Reshaping a Minibinder for a PucR Family Regulator

The starting design is a 64-residue minibinder that lays two helices and their adjoining loops against a largely helical surface of a PucR family transcriptional regulator from Solirubrobacter. All structures and binding outcomes here are computed, not measured.

Target sequence: MTASLTPALALEFITALSADIRAGIVLGAGGEHLAGPAALAEAARALPDAPHLEGGTARGAVFAARDERHTIVVVTGPFALPRVTRLDLETALSALGGQTSPTGPPQRLDDPLVSAVLRAV

Starting binder: SLSPEELERAVDRALRWIKRQIREGRIDARQIELAMAFFAARDVGPEEQEEFRRELLAEFEAAQ

Predicted starting complex, target first:
């Protein structure tokens, strides 16, 4: 009996609340695909193992957040507000039952990693 | 960054979407509290958050 969202519903919430989120995926602790387009799974699994990731190109941006149980990766337009997007991802992790809040500045994604995620959608 | 008008529209759209999920039985009363956390990032103040909470709970009660 836990007050949590399912991975699919958490993605729907952040997508509904943001005009800028175009797609997203939730992975489990071992990289298991839990929700979102399966096409994103390989690119999402290839991202660095860090609590927060972000990067962008003229075509769009990629944000990711990870705790001990889940990884959430989202694709946005190029002008998404980074602070709002990070808070949404942290909130979604907490809603999935996460206990640890990732801290510190985000690790920047190199353009090839951003492009690989953008191509998968 | 979004203008105050753009943030207000985003909040209104999200609120209607959440109410629809409640009417369709996809979220319950406990999950309303989880959904409320998403409004703070969009500058929804505590008083307005409480009003939204009351509206969402009323929607849940009406859907029973």
């Amino acid at each position: 009996m836990t007050a949590s969202l399912t991975p699919a519903l958490a993605l729907e919430f952040i997508t509904a609340l943001s005009a800028d989120i175009r797609a997203g995926i939730v992975l489990g602790a071992g990289g298991e695909h839990l929700a979102g387009p399966a096409a994103l799974a390989e690119a999402a699994r290839a991202l660095p193992d860090a609590p927060h990731l972000e990067g962008g190109t003229a075509r769009g941006a990629v944000f990711a957040a990870r705790d001990e149980r889940h990884t959430i990766v989202v694709v946005t337009g190029p002008f998404a507000l980074p602070r709002v997007t990070r808070l949404d991802l942290e909130t979604a992790l907490s809603a999935l039952g996460g206990q640890t809040s990732p801290t510190g500045p985000p690790q920047r994604l190199d353009d090839p990693l951003v492009s690989a995620v953008l191509r998968a959608v | 960054s979004l203008s105050p008008e753009e943030l207000e529209r985003a909040v209104d759209r999200a609120l209607r979407w959440i109410k629809r999920q409640i009417r369709e039985g996809r979220i319950d009363a406990r999950q309303i509290e989880l959904a409320m956390a998403f409004f703070a990032a969009r500058d929804v103040g505590p008083e307005e958050q409480e009003e939204f909470r009351r509206e969402l709970l009323a929607e849940f009660e009406a859907a029973q």

On the binder's first helix, Trp17 covers the target's Glu12, Phe13 and Ala16. From a binder loop, Phe38 reaches among the target's Phe13, Ile14, Leu17, Asp88 and Thr91. The binder's Arg26 and Arg42 form salt bridges with the target's Glu12 and Asp88, respectively. Each step changes the template, meaning the best design so far.

The first step examines F38Y+R42E, and predicted binding is diminished. The variant cannot be placed reliably on the target. Tyrosine adds a hydroxyl where binder Phe38 meets mostly nonpolar groups, and glutamate puts a negative charge where Arg42 pairs with the target's Asp88. Either could be responsible.

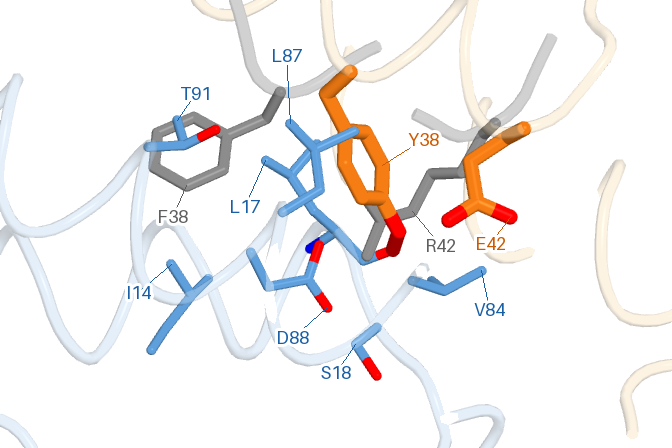
F38Y+R42E near target Ile14, Leu17, Asp88 and Thr91, with old side chains gray, new ones orange and target residues blue. Dashes in these pictures mark polar contacts in a single prediction; the text follows the consensus of the predictions, so the two can differ.

The R13M+A41K variant's engagement with the target likely fades. Its placement is again uncertain. Methionine lacks the polar group with which binder Arg13 can hydrogen-bond to the backbone of target Ala16, while lysine brings length and charge to a loop position facing target Leu87.

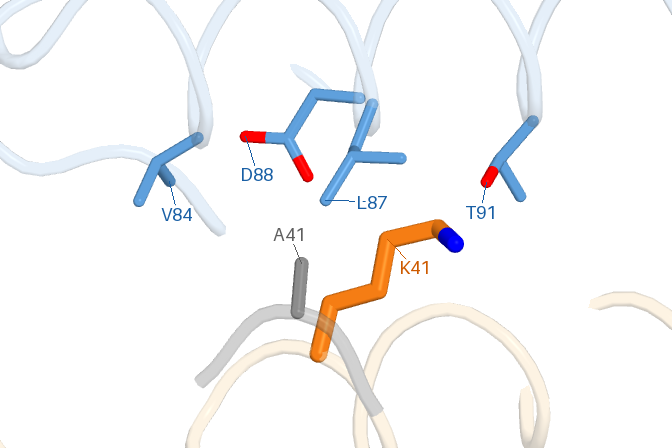
A41K beside target Val84, Leu87, Asp88 and Thr91.

With A37H+F38I, binding is expected to decrease, and no dependable arrangement emerges. Histidine enlarges a loop residue that only grazes target Thr91. Isoleucine is hydrophobic, but its branched shape may fit poorly where the flat ring of Phe38 lies.

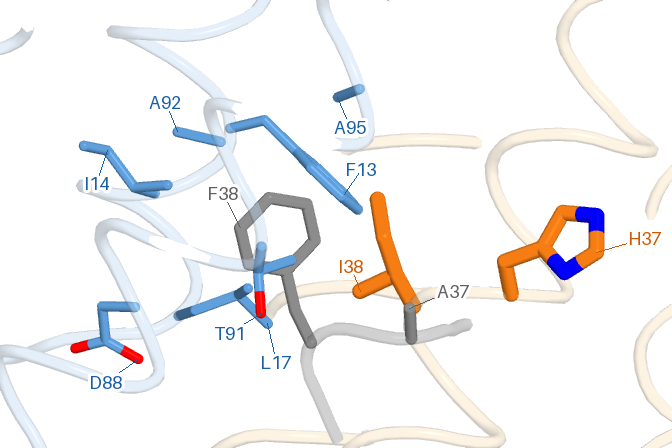
A37H+F38I among target Phe13, Ile14, Leu17, Thr91 and Ala95.

Following R13S+F38W, the complex is predicted to be less stable. Serine may be too short to reach the backbone of target Ala16, and tryptophan too large for the space around binder position 38. Without a trustworthy pose, both ideas remain conjecture.

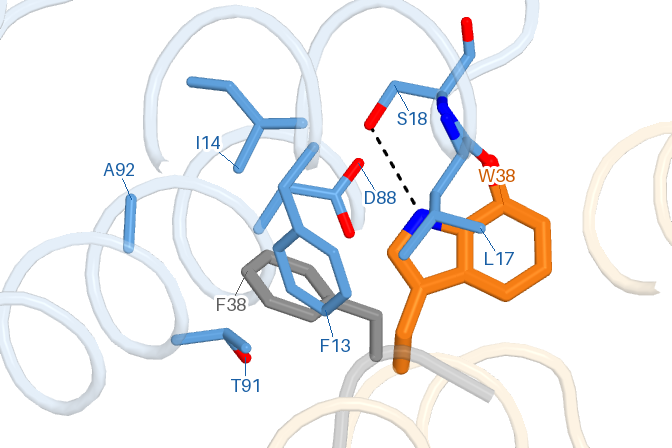
F38W among target Phe13, Ile14, Leu17, Asp88 and Thr91.

Next comes R30E+E33P, which greatly enhances predicted binding. Both positions lie on the binder's second helix. Glu30 touches target Ala3 more lightly than arginine does, position 33 has no steady contact before or after, and binder Arg13 loses its hydrogen bond to target Ala16. The contacts therefore do not explain the gain. Proline might stiffen the binder, or glutamate might suit the target's amino terminus, but neither change is isolated. This variant becomes the template.

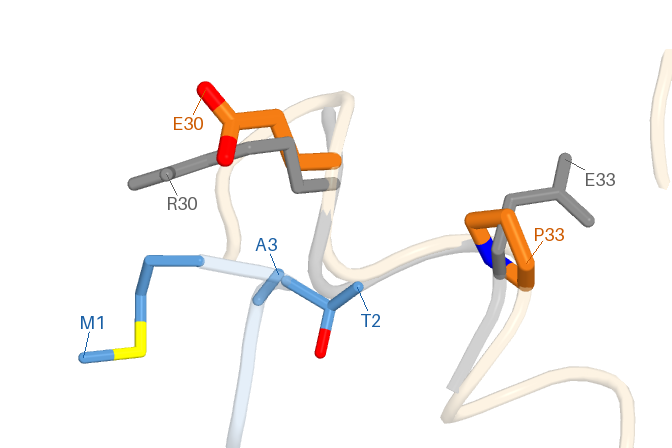
R30E+E33P near target Met1, Thr2 and Ala3.

The A37Q+R42Q variant's hold on the target likely weakens. Binder Gln37 only brushes the target's Thr91, Ser94 and Ala95. Gln42 hydrogen-bonds to target Asp88, but gives up arginine's salt bridge, along with its side-chain contact and backbone hydrogen bond at target Leu17. A neutral amide seems an incomplete substitute.

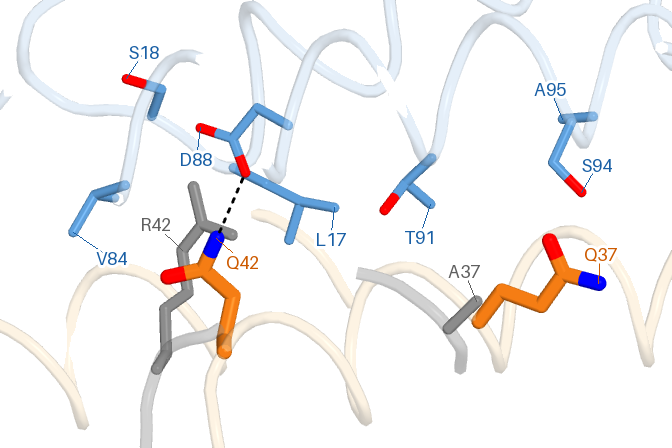
A37Q+R42Q near target Leu17, Asp88, Thr91, Ser94 and Ala95.

Once S1V+R42M is introduced, binding is expected to fall sharply. The variant finds no reliable position. Binder Ser1 has no steady target contact to lose, so suspicion falls on Met42, which keeps much of arginine's length but cannot pair with target Asp88.

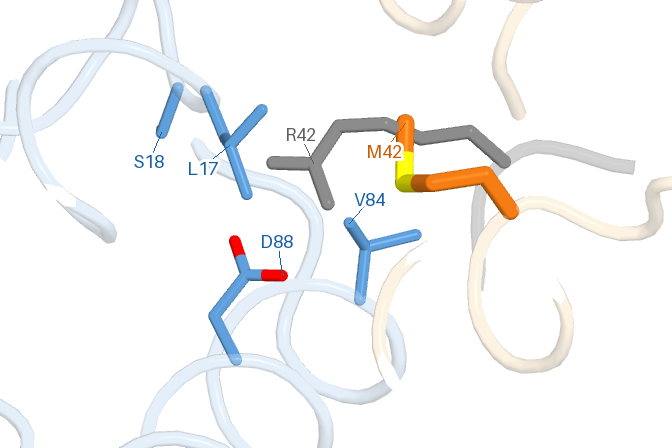
R42M near target Leu17, Ser18, Val84 and Asp88.

Following A41K alone, the modelled complex is much less stable. Lysine keeps alanine's contact with target Leu87 and adds Thr91. Elsewhere, binder Arg42 loses its hydrogen bond to the backbone of target Leu17, Ile27 leaves target Phe13, and Phe38 leaves target Ala92. The longer side chain appears to disturb its neighbors' fit.

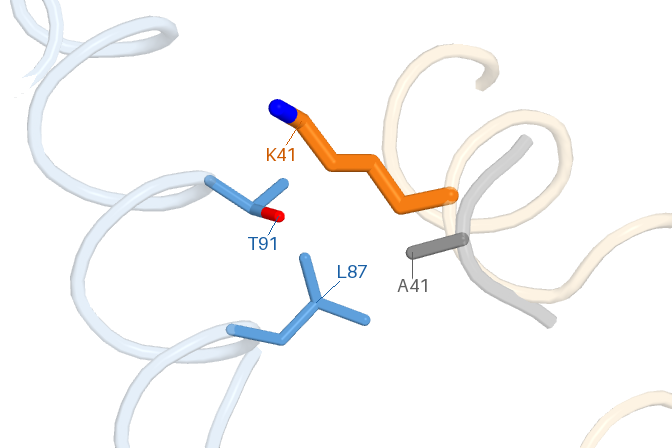
A41K beside target Leu87 and Thr91, with the old binder laid onto the new pose.

Here R26K+F38G is examined, and predicted binding is greatly diminished. Lys26 keeps the positive charge but not the salt bridge to target Glu12. Gly38 retains only faint contact with the patch that the ring fills, and binder Ile27 and Ala35 leave target Phe13. New hydrogen bonds from binder Arg13 to the backbone of target Ala16 and Leu17 evidently do not compensate.

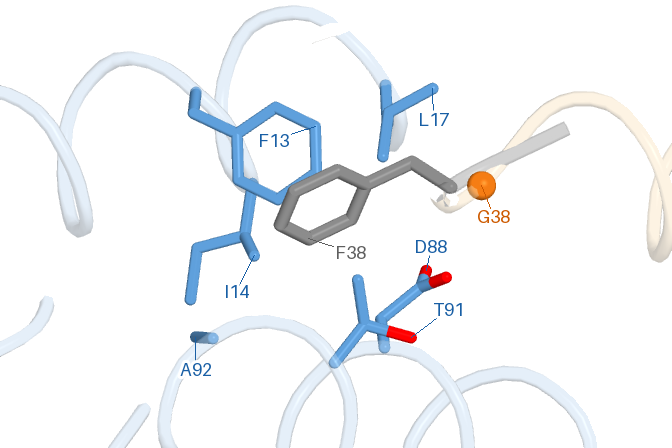
F38G facing target Phe13, Ile14, Leu17, Asp88, Thr91 and Ala92.

The F38M+R42Y variant's engagement likely drops steeply. Met38 preserves much of the ring's hydrophobic contact, though not with target Leu17 or Asp88. Tyr42 rests against Leu17 but makes neither the backbone hydrogen bond nor the salt bridge to Asp88. Nonpolar contact apparently cannot replace these polar links.

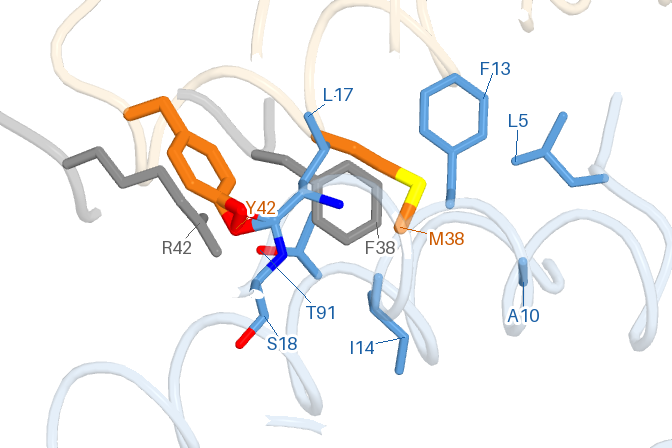
F38M+R42Y near target Phe13, Ile14, Leu17 and Thr91.

With I18T+R26M, binding is expected to decrease markedly. On the binder's first helix, Thr18 still meets target Phe13, although with a smaller, more polar side chain. Met26 loses the salt bridge to target Glu12 and merely skims Leu9. Both replacements of Arg26 thus break this pairing and fare badly, though each has a companion change.

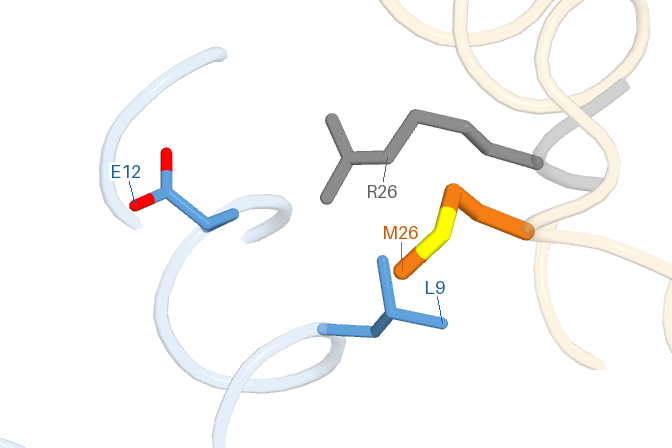
R26M near target Leu9 and Glu12.

Following L34F, the complex is predicted to be less stable. Leucine on the binder's second helix spans the target's Ala3, Ser4, Leu5 and Ala95. Phenylalanine gives up the amino-terminal segment and lies against Ser94 and Ala95 instead, which suggests that the ring is too bulky for leucine's place.

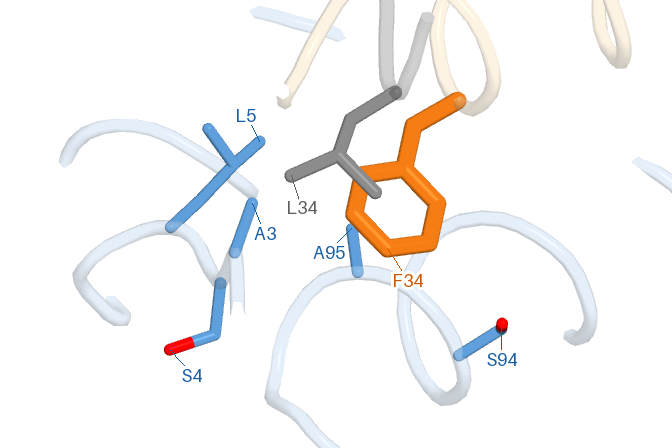
L34F among target Ala3, Ser4, Leu5, Ser94 and Ala95.

The next step tests E30R+R42E, and predicted binding suffers greatly. The restored Arg30 touches target Ala3 as lightly as glutamate does. Glu42 stays against target Leu17 but loses the backbone hydrogen bond and sets a negative charge close to Asp88. Repulsion is a plausible cause, although undoing R30E may contribute.

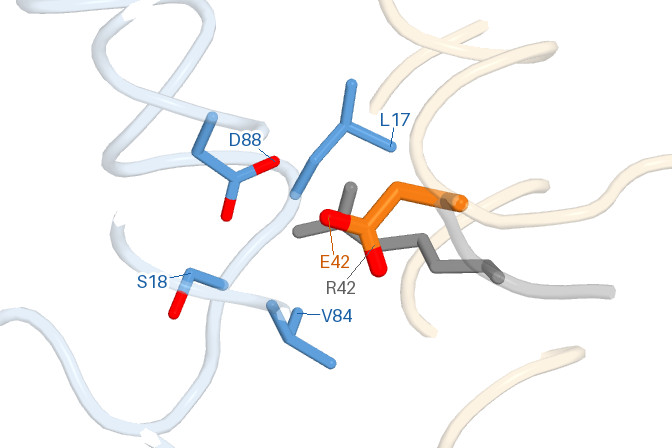
R42E near target Leu17, Ser18, Val84 and Asp88.

The L34A+F38G variant's engagement with the target likely intensifies. Binder Ala34 still reaches the target's Ser4, Leu5 and Ala95, while Gly38 only grazes Thr91. The binder shifts: Arg13 hydrogen-bonds to the backbone of target Ala16 and Leu17, and Trp17 gains target Leu9, though Ile27 and Ala35 leave target Phe13 and Gln31 leaves target Leu5.

Removing both large side chains may let the binder settle differently. Since F38G also appears in the much poorer R26K+F38G variant, its effect may depend on a small residue at position 34, on keeping Arg26, or on both. L34A+F38G is carried into the template.

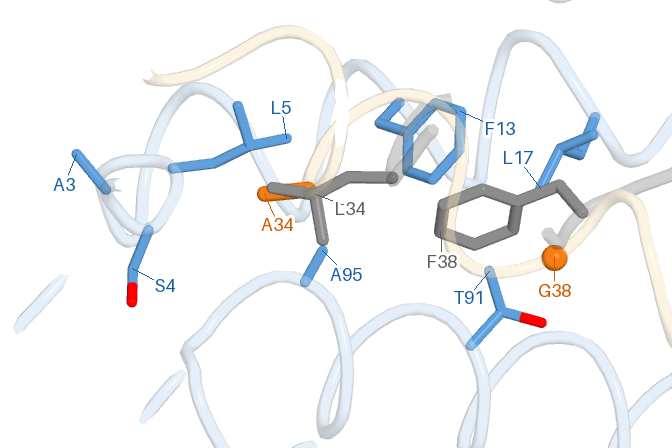
L34A+F38G near target Ser4, Leu5, Phe13, Leu17, Thr91 and Ala95.

When A41K is made on this template, binding is expected to decrease. Lysine keeps target Leu87 and adds a salt bridge to Glu90 and a hydrogen bond to Ser101, while binder Arg42 loses contact with target Leu17. These contacts do not readily explain the decline. Exposed polar pairs may repay too little of the cost of accommodating a long, flexible side chain.

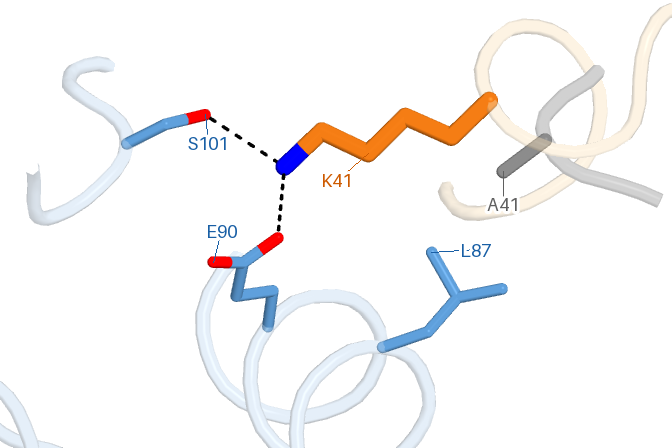
A41K with target Leu87, Glu90 and Ser101.

Following A14L+A35D, the modelled complex is far less stable, and its pose is unreliable. Binder Ala14 lies against target Leu17, where leucine may not have room. Asp35 brings charge to a position bordering the target's nonpolar Leu5 and Phe13. Either could disrupt the fit.

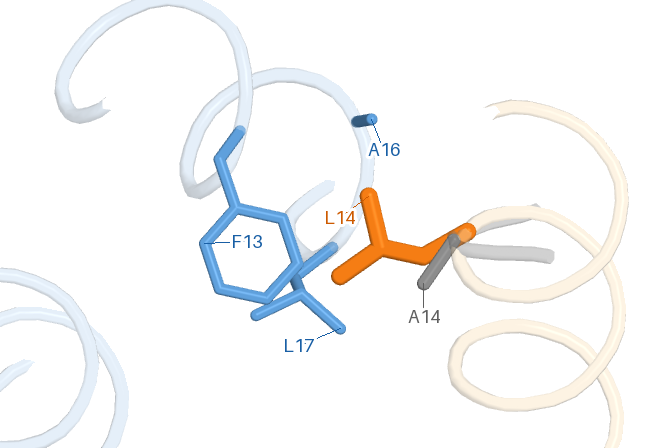
A14L near target Phe13, Ala16 and Leu17, with the variant laid onto the template's pose.

Here A14G is examined, and predicted binding is enhanced. Glycine trades alanine's contact with target Leu17 for a light touch on Phe13 and Leu17. Binder Ile18 gains contact with Phe13, while Arg42 slips off Leu17. Although glycine usually destabilizes a helix, losing the methyl group may let this one sit closer to the target. The change is kept.

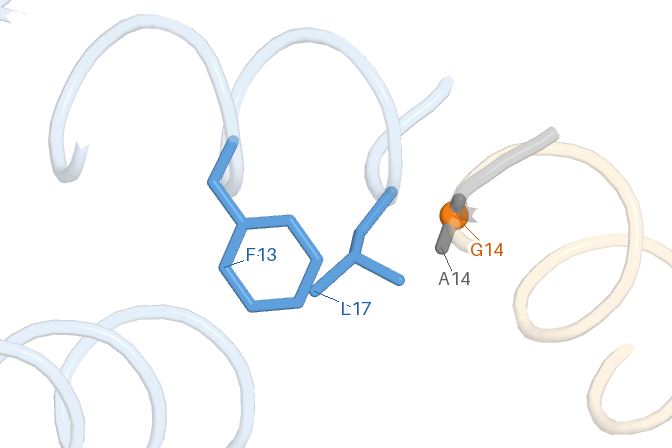
A14G facing target Phe13 and Leu17.

The best design overall carries A14G+R30E+E33P+L34A+F38G. It is predicted to bind far better than the starting design, with a confidently modelled interface.

Final binder: SLSPEELERAVDRGLRWIKRQIREGRIDAEQIPAAMAGFAARDVGPEEQEEFRRELLAEFEAAQ

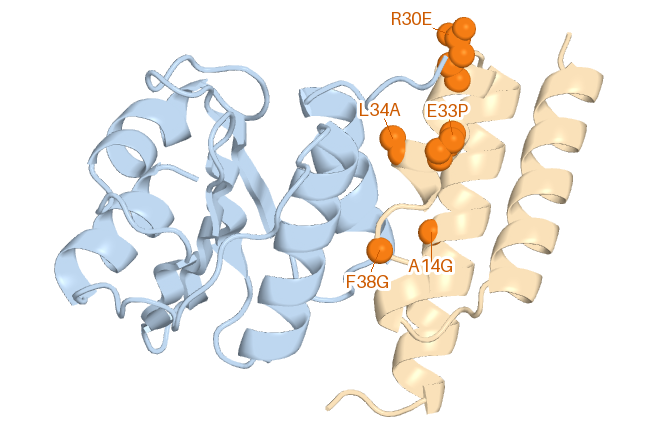
The final complex, with the target pale blue, the binder pale orange and side chains that differ from the start as orange spheres.

For this target, the predictions favor a hydrophobic center with polar anchors around it. Binder Trp17 supplies a broad aromatic surface for the target's Leu9, Glu12, Phe13 and Ala16, supported by the nonpolar Ile18 against Phe13 and Ile27 against Leu5. Arginines suit the anchors: binder Arg26 pairs with target Glu12, Arg13 bonds to the backbone of Ala16 and Leu17, and Arg42 pairs with Asp88 while hydrogen-bonding to Thr91. Binder Glu30 and Gln31 hydrogen-bond to the target's backbone at Ala3 and Ser4, and Glu30 is favored in combination with Pro33.

Elsewhere the predictions favor small side chains on the binder: glycine at 14, alanine at 34 together with glycine at 38, and the original alanines at 35, 37 and 41. They argue against an aromatic ring at 34, lysine at 41 and acidic residues facing target Asp88. Replacing Arg26 or Arg42 also looks costly, although that evidence comes only from paired changes.